# Redesigning an antibody against ThiS

The target is the bacterial sulfur carrier protein ThiS.

Target sequence: MKIRVNGEERETAEGTTVAGLLEELAVKARGIAVDLNGEVVPRSAHRTTVLREGDAVEIVRMVGGG

Starting antibody Fv, numbered sequentially along each chain: VH: QVQLQQWGAGLLKPSETLSLTCAVYGGSFRSQYWSWIRQPPGKGLEWIGEIYHSGSTNYNPSLKSRVTMSVDTSKNQFSLKVSSVTAADTAVYFCARNHFINYPMDVWGKGTTVTVSS VL: QSVLTQPPSASGTPGQRVSISCSGSSSNIGDDNVWWYQQLPGTAPKLLIFNDNRRPSGVPDRFSGSKSGTSASLAISGLRSEDEADYYCAAWDDSLRAYVFGTGTKVTVL

Here is the predicted structure of the unmutated complex.
């Protein structure tokens, strides 16, 4: 299936979770925030949030002052 | 393909404020981090910081007290200010796209030479 | 004290293999990805290796990266005169909350 991550198109397997995507990208969940289609996905929901065709994911650093 | 064009004053006196701007062409300004990096003559690279299109920033602790970055999303531009410059701030300054998830600092500007007089 | 340490120079003859080390710590290389940059004289750095061992499109396969523990290595096989440049490793340092660059290695082709 096709998704968009930080503005770029990416292919991933059907049923991939947010946690699975982070593993594919070699990104540690610590110190980041995930936005899915304009809504924050809390770290506790990364393993249970399933991605769908055409989803827009934004992965950002959690930094003070921002 | 993404291209970066940068500009700003290249000659400063001590205590002045360094001000540089970088314009982004040929790609998305949103959903990317935008970095400034500097390189003193004959020396290595130093990351100054990054800014997101929201205005959220992350600065190198070594420079944080003197650095301010900003964005102008209507112009696809981001800017660097470094206050209270000294001769130690003499360097080539680069802007770069930071695809921190995919390709950190994968597209670079050509650099701006900034000299702080003694 | 630099956070990521590289040898100041390395050299080889055309066709030889040159390796460049990058020594870090558990707060950077030991816990995060490593990138490598090539800087030809008078130019901006160019991304050479990302995520430890991957090459961007257009980078020849004679460039390879590896990582073990808190150290990383860049290898250049089939050394060519155009490989004469400065090479920098880079990583995110979680303790500093900053990207850090290695001290740089000048590669000379003899």
């Amino acid at each position: 299936m096709k998704i968009r991550v930080n503005g770029e198109e990416r292919e991933t397997a059907e049923g991939t979770t947010v946690a699975g995507l982070l593993e594919e990208l070699a990104v540690k969940a610590r110190g980041i925030a995930v936005d899915l289609n304009g809504e924050v996905v809390p770290r506790s929901a990364h393993r249970t949030t399933v991605l769908r065709e055409g989803d827009a994911v934004e992965i950002v650093r959690m930094v003070g002052g921002g | 393909q993404v291209q970066l064009q940068q500009w700003g004053a290249g000659l400063l006196k001590p205590s002045e404020t360094l001000s540089l701007t970088c314009a982004v062409y040929g790609g998305s300004f949103r959903s990317q981090y935008w970095s400034w990096i500097r390189q003193p003559p004959g020396k290595g690279l130093e990351w100054i910081g990054e800014i997101y299109h929201s205005g959220s920033t992350n600065y190198n602790p070594s420079l944080k007290s003197r650095v301010t970055m900003s964005v102008d999303t209507s112009k696809n531009q981001f800017s660097l200010k470094v206050s209270s410059v000294t001769a130690a701030d003499t360097a080539v300054y680069f802007c770069a796209r930071n695809h921190f998830i995919n390709y950190p600092m994968d597209v670079w500007g050509k650099g701006t030479t900034v000299t702080v007089s003694s | 004290q630099s956070v990521l340490t590289q040898p100041p120079s390395a050299s080889g003859t055309p066709g030889q293999r040159v390796s460049i080390s990058c020594s870090g710590s558990s707060s950077n290389i030991g816990d995060d990805n490593v990138w490598w940059y090539q800087q030809l004289p008078g130019t901006a750095p160019k991304l050479l290796i990302f995520n430890d061992n991957r090459r961007p499109s257009g980078v020849p396969d004679r460039f390879s990266g590896s990582k073990s523990g808190t150290s990383a290595s860049l290898a250049i096989s089939g050394l060519r005169s155009e490989d004469e440049a400065d090479y920098y490793c880079a990583a995110w340092d979680d303790s500093l909350r900053a990207y850090v660059f290695g001290t740089g290695t000048k590669v000379t082709v003899l």

All structures and outcomes here come from computational prediction, and none has been measured.

## Mutant 1

Heavy-chain Glu50 forms a salt bridge with target Arg61, heavy-chain Asn102 grazes the target, and light-chain Asn33 hydrogen-bonds to the backbone of target Ala26. What do heavy-chain E50Y and N102W do alongside light-chain N33V?

Predicted affinity is far lower. No reliable pose emerges, so the new contacts are unknown, though losing the charge partner of Arg61 is a plausible cost.

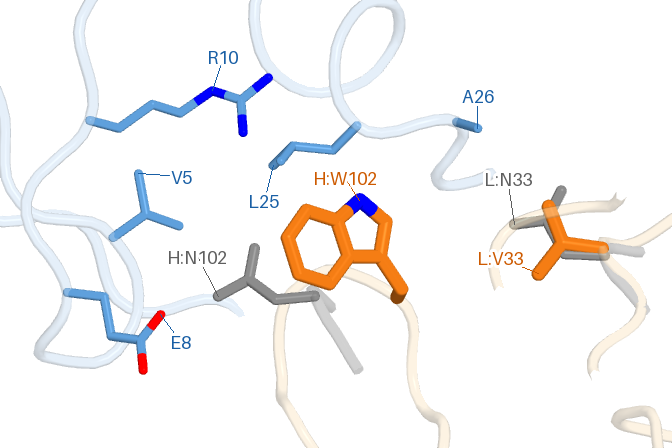
Heavy-chain N102W and light-chain N33V are overlaid on the parent pose near target Glu8, Leu25 and Ala26, with old side chains gray, new ones orange and target residues blue. Dashes in these pictures mark polar contacts in a single prediction; the text follows the consensus of the predictions, so the two can differ.

## Mutant 2

Heavy-chain Ser31 and Tyr52 both hydrogen-bond to target Glu58, and touch target Asn6 and Val60, respectively. How do S31R and Y52F fare?

The pair is predicted to be very harmful, and the antibody cannot be placed with confidence. Removing both hydroxyl groups probably deprives Glu58 of its partners.

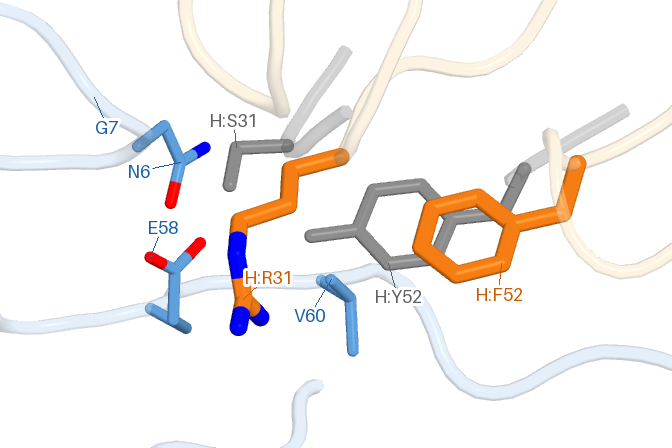
Heavy-chain S31R and Y52F appear with target Asn6, Glu58 and Val60.

## Mutant 3

Heavy-chain Ser31 contacts target Asn6 and Glu58, heavy-chain Ser54 has no stable partner, and heavy-chain Phe100 rests against target Ile59, Val60 and Arg61. What follows from S31Y, S54R and F100L?

The modelled interaction gets stronger, and this mutant becomes the parent sequence. In a shifted pose, Tyr31 covers target Asn6, Gly7 and Glu58, Arg54 forms a salt bridge with Glu58, and Leu100 touches Asn6. Heavy-chain Ile101 also reaches target Ile32 and Arg61. Broader packing and charge pairing may both help, but their effects cannot be separated.

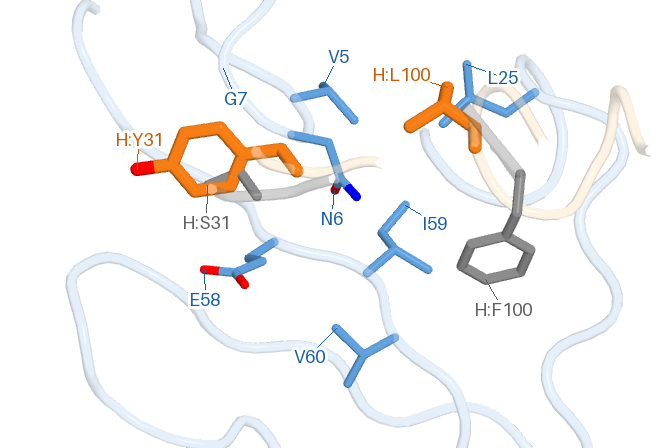
Heavy-chain S31Y and F100L appear with target Asn6, Gly7, Glu58 and Val60.

## Mutant 4

Heavy-chain Tyr52 contacts target Glu58 and Val60, heavy-chain Ile101 meets target Ile32 and Ile59 through Arg61, and light-chain Asp94 pairs with target Arg30. What happens with heavy-chain Y52N and I101W plus light-chain D94Y?

They are predicted to impair binding severely. Asn52 loses steady contact, Trp101 lies against target Val5, Asn6 and Leu25, and Tyr94 leans on Arg30. A looser hold on the strand bearing Glu58 and Ile59 is a likely cause.

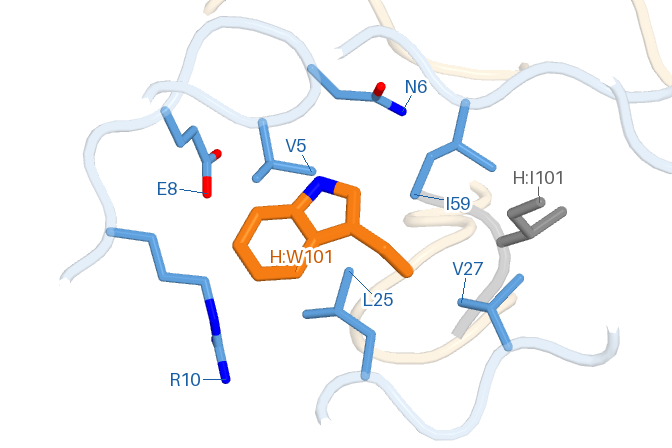
Heavy-chain I101W appears near target Val5, Asn6, Leu25 and Ile59, with the parent overlaid on the new pose.

## Mutant 5

Heavy-chain Tyr31 covers target Asn6, Gly7 and Glu58. Heavy-chain Asn58 skims target Arg61, to which light-chain Tyr99 hydrogen-bonds. How do heavy-chain Y31K and N58W perform with light-chain Y99R?

The combination is computed to be strongly unfavorable. Trp58 spreads over target Arg61 through Gly64, but Lys31 misses Gly7, heavy-chain Tyr33 loses packing, and Arg99 sits close to Arg61. Repulsion between these arginines may help outweigh the added contact.

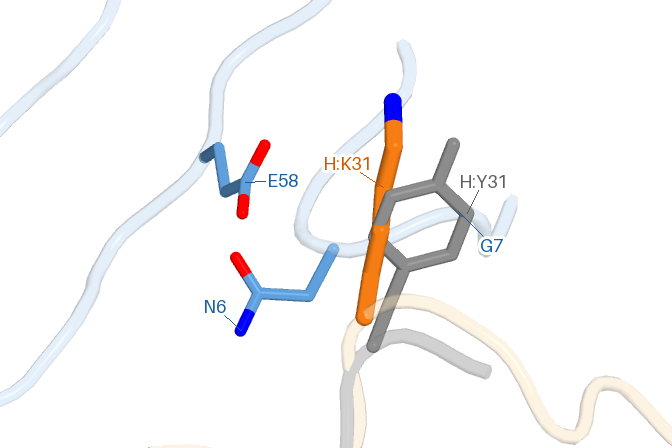
Heavy-chain Y31K appears with target Asn6, Gly7 and Glu58.

## Mutant 6

Heavy-chain Arg54 pairs with target Glu58, while heavy-chain Asn102 touches target Val27 and hydrogen-bonds to the backbone of target Leu25. What is the effect of R54S and N102K?

Predicted affinity is lower. Ser54 makes no lasting contact, and Lys102 bonds to the backbone of target Arg30. The missing salt bridge is a reasonable suspect, although some packing elsewhere also disappears.

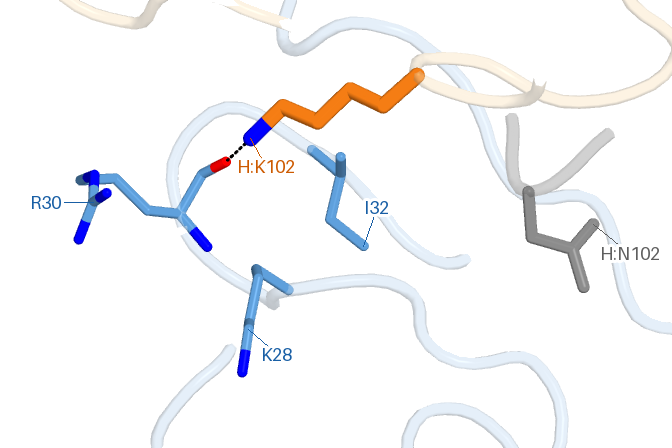
Heavy-chain N102K appears near target Lys28, Arg30 and Ile32, with the parent overlaid on the new pose.

## Mutant 7

Light-chain Asp32 only brushes target Lys28, and light-chain Asp94 forms a salt bridge with target Arg30. What do D32Q and D94F bring?

They are predicted to improve binding, and both join the parent sequence. Gln32 settles against Lys28 and Phe94 against Arg30. These basic loop residues have long side chains, so packing along them may repay the loss of a charge pair.

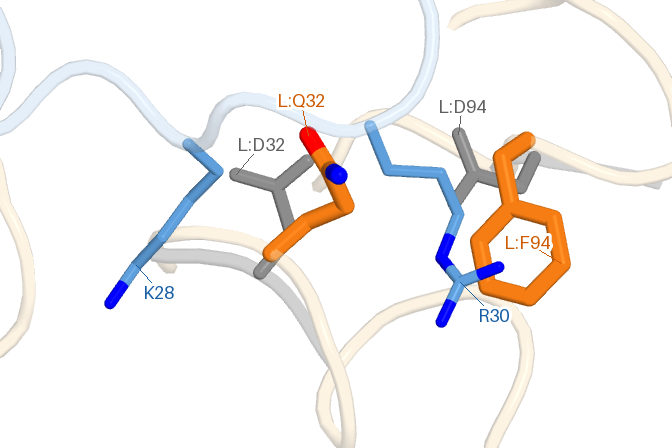
Light-chain D32Q and D94F appear with target Lys28 and Arg30.

## Mutant 8

Heavy-chain Ile101 now nestles against target Val27 and Ile59, and light-chain Phe94 against target Arg30. How does the complex respond to I101T and F94D?

The modelled interaction gets weaker. Thr101 touches target Leu25 and Ile59, while Asp94 stays against Arg30 without a salt bridge. Both replacements are smaller and more polar, so they probably bury less nonpolar surface.

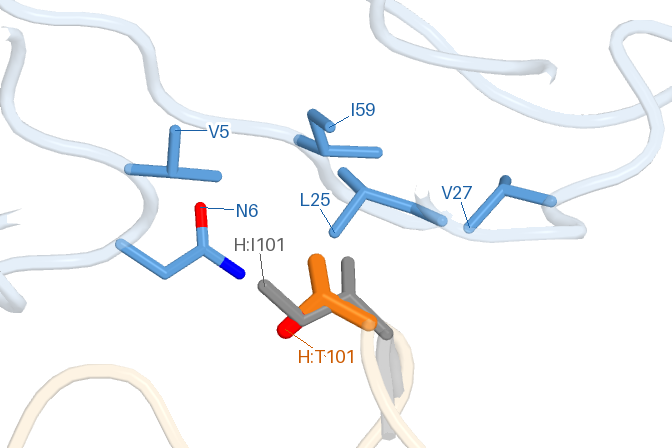
Heavy-chain I101T appears with target Leu25, Val27 and Ile59.

## Mutant 9

Heavy-chain Arg54 pairs with target Glu58, light-chain Phe94 touches target Arg30, and light-chain Arg97 hydrogen-bonds to the backbone of target Met62. What comes of R54S, F94D and R97N?

This set is predicted to be harmful. Ser54 has no steady partner, Asp94 scarcely reaches Arg30, and Asn97 grazes target Arg61. Contact thins at all three sites, so any of them could contribute.

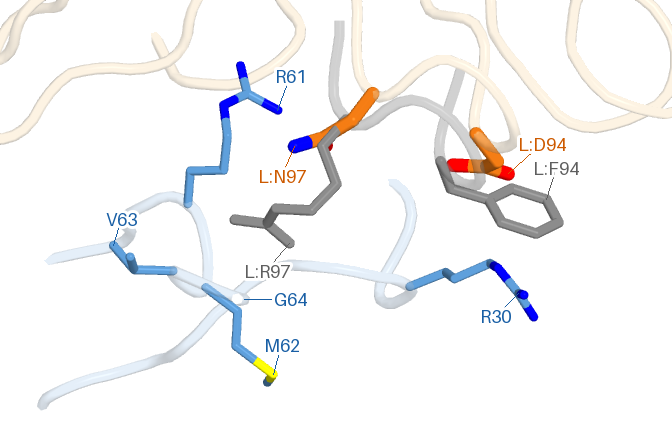
Light-chain R97N and F94D appear with target Arg30, Arg61 and Met62.

## Mutant 10

Light-chain Asp31 forms a salt bridge with target Arg30, and light-chain Gln32 lies along target Lys28. Where do D31W and Q32D lead?

The result is computed to be unfavorable. Trp31 touches Arg30 but cannot pair with its charge, and Asp32 hardly meets Lys28. This suggests that the placement of an acidic residue beside this loop matters.

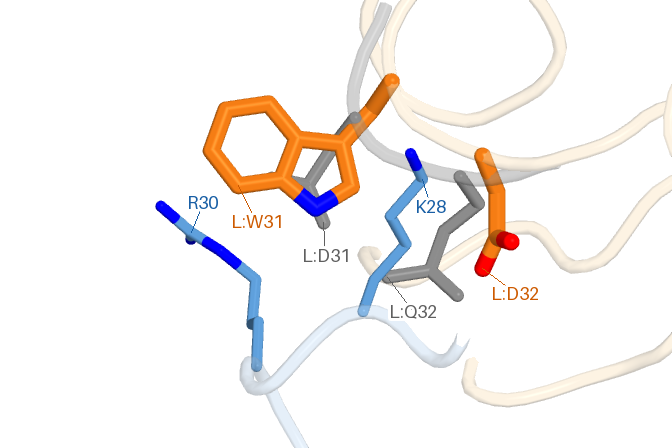
Light-chain D31W and Q32D appear with target Lys28 and Arg30.

## Mutant 11

Heavy-chain Tyr31 covers target Asn6, Gly7 and Glu58, heavy-chain Arg54 pairs with Glu58, and light-chain Gln32 touches target Lys28. How do Y31H, R54K and Q32W compare with the parent sequence?

Predicted affinity is much lower. His31 keeps the packing partners and hydrogen-bonds to Glu58, and Trp32 still meets Lys28. Lys54, however, loses the salt bridge, and heavy-chain Ile101 leaves target Ile59. Arginine's reach and forked tip may matter as well as its charge.

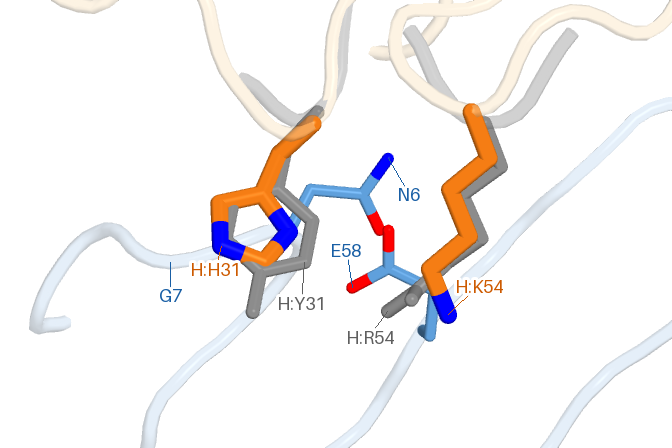
Heavy-chain Y31H and R54K appear with target Asn6, Gly7 and Glu58.

## Mutant 12

Heavy-chain Glu50 pairs with target Arg61, heavy-chain Asn102 currently lacks a stable contact, and light-chain Phe94 rests on target Arg30. What happens with E50Y, N102K and F94D?

They are predicted to impair binding greatly, leaving no trustworthy pose. Mutant 1 shares both E50Y and this outcome, which points toward the Arg61 salt bridge without isolating it.

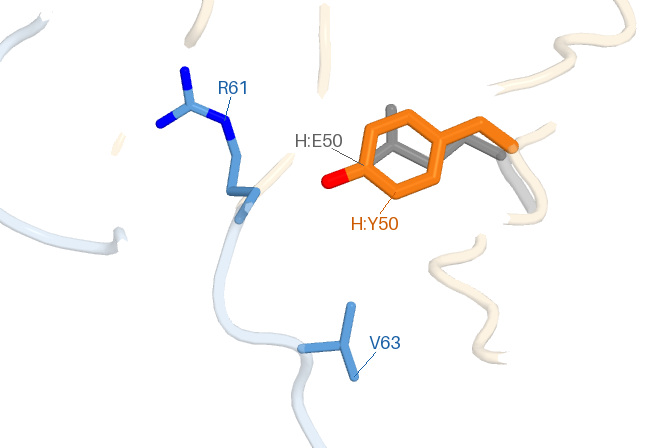
Heavy-chain E50Y appears with target Arg61 and Val63.

## Mutant 13

Heavy-chain His53 skims target Glu58, heavy-chain Asn102 has no steady partner, and light-chain Arg97 bonds to the backbone of target Met62. What do H53Y, N102K and R97N do together?

Predicted affinity is higher, and all three enter the parent sequence. Lys102 forms a salt bridge with target Glu8, while Tyr53 and Asn97 only brush Glu58 and Met62, respectively. The new charge pair may explain the gain. It seems to depend on context, since Lys102 lies elsewhere in mutant 6.

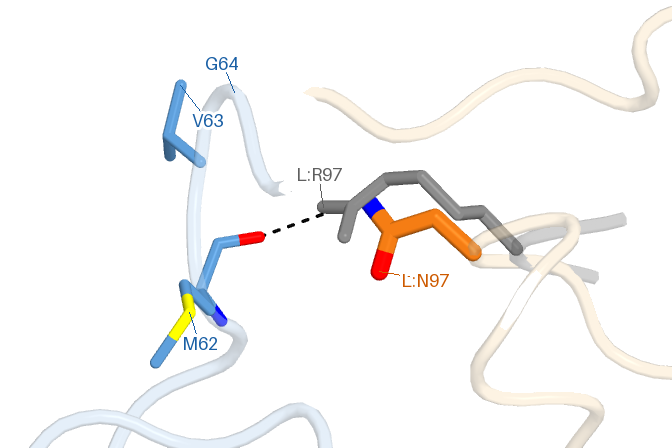
Light-chain R97N appears with target Met62, Val63 and Gly64.

## Mutant 14

Heavy-chain Tyr31 lies across target Asn6, Gly7 and Glu58, and light-chain Phe94 against target Arg30. How do Y31N and F94D fare?

The modelled interaction gets much weaker. Asn31 retains only Asn6, while Asp94 regains a salt bridge with Arg30. That bridge apparently cannot make up for the packing of two aromatic rings.

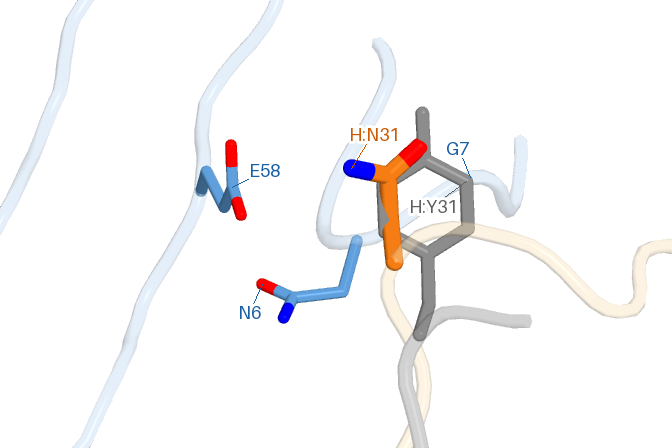
Heavy-chain Y31N appears with target Asn6, Gly7 and Glu58.

## Mutant 15

Heavy-chain Glu50 and light-chain Asp31 form salt bridges with target Arg61 and Arg30, respectively. What follows from E50K and D31P?

The pair is computed to be highly unfavorable, and the pose is too uncertain to read. Lys50 would probably repel Arg61, while Pro31 removes a charge and may distort its loop.

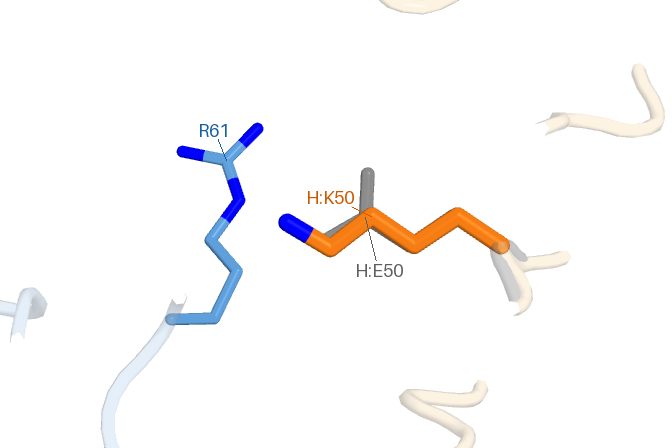
Heavy-chain E50K is overlaid on the parent pose beside target Arg61.

## Mutant 16

Neither heavy-chain Tyr103 nor light-chain Tyr99 holds a steady target contact in the current parent. What is the effect of Y103L and Y99A?

They are predicted to be helpful, and both are kept. Neither new residue makes a steady contact, so direct interactions do not explain the gain. Heavy-chain Leu100 now reaches target Ile32, perhaps because the smaller side chains let its loop settle differently.

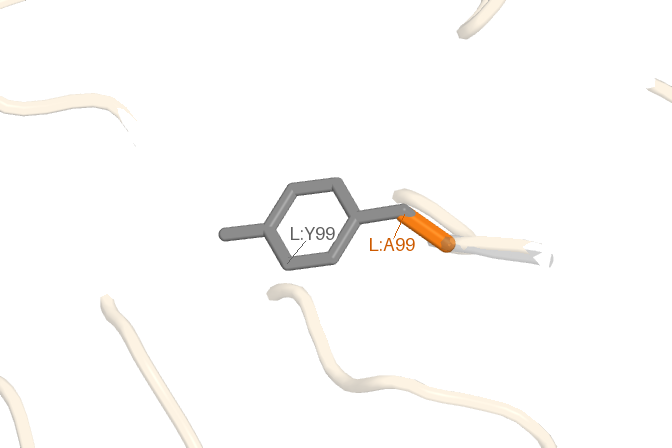
Light-chain Y99A appears with no target residue near enough to draw.

## What the predictions favor

Mutant 16 is the best design overall, with a confidently modelled interface and far higher predicted affinity than the start. It carries heavy-chain S31Y, H53Y, S54R, F100L, N102K and Y103L, plus light-chain D32Q, D94F, R97N and Y99A.

Final sequence: VH: QVQLQQWGAGLLKPSETLSLTCAVYGGSFRYQYWSWIRQPPGKGLEWIGEIYYRGSTNYNPSLKSRVTMSVDTSKNQFSLKVSSVTAADTAVYFCARNHLIKLPMDVWGKGTTVTVSS VL: QSVLTQPPSASGTPGQRVSISCSGSSSNIGDQNVWWYQQLPGTAPKLLIFNDNRRPSGVPDRFSGSKSGTSASLAISGLRSEDEADYYCAAWDFSLNAAVFGTGTKVTVL

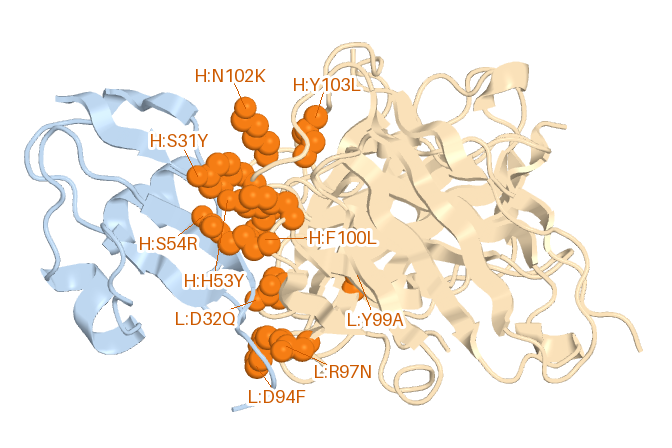
The final complex shows the target in pale blue, the antibody in pale orange and the substituted side chains as orange spheres.

Because the substitutions come in groups, preferences at single positions are inferences. The predictions favor a close hold on the target strand from Glu58 to Arg61, with complementary charges at both ends. Heavy-chain Arg54 and the hydroxyl of heavy-chain Tyr52 meet Glu58. Heavy-chain Glu50 pairs with Arg61, which also rests against the rings of heavy-chain Tyr33 and light-chain Trp92.

Nearby, they favor a broad ring at heavy-chain position 31, over target Asn6 and Gly7. Aliphatic residues at heavy-chain 100 and 101 suit the nonpolar surface around target Val27, Ile32 and Ile59, and a lysine at heavy-chain 102 can reach target Glu8. The target loop bearing Lys28 and Arg30 is best matched by a light-chain mixture of acidic Asp31, neutral Gln32 and aromatic Phe94.

The predictions argue against replacing heavy-chain Glu50, Tyr52 or Arg54, placing positive charge beside target Arg61, making heavy-chain 101 polar or very bulky, and trading the rings at heavy-chain 31 and light-chain 94 for small polar side chains.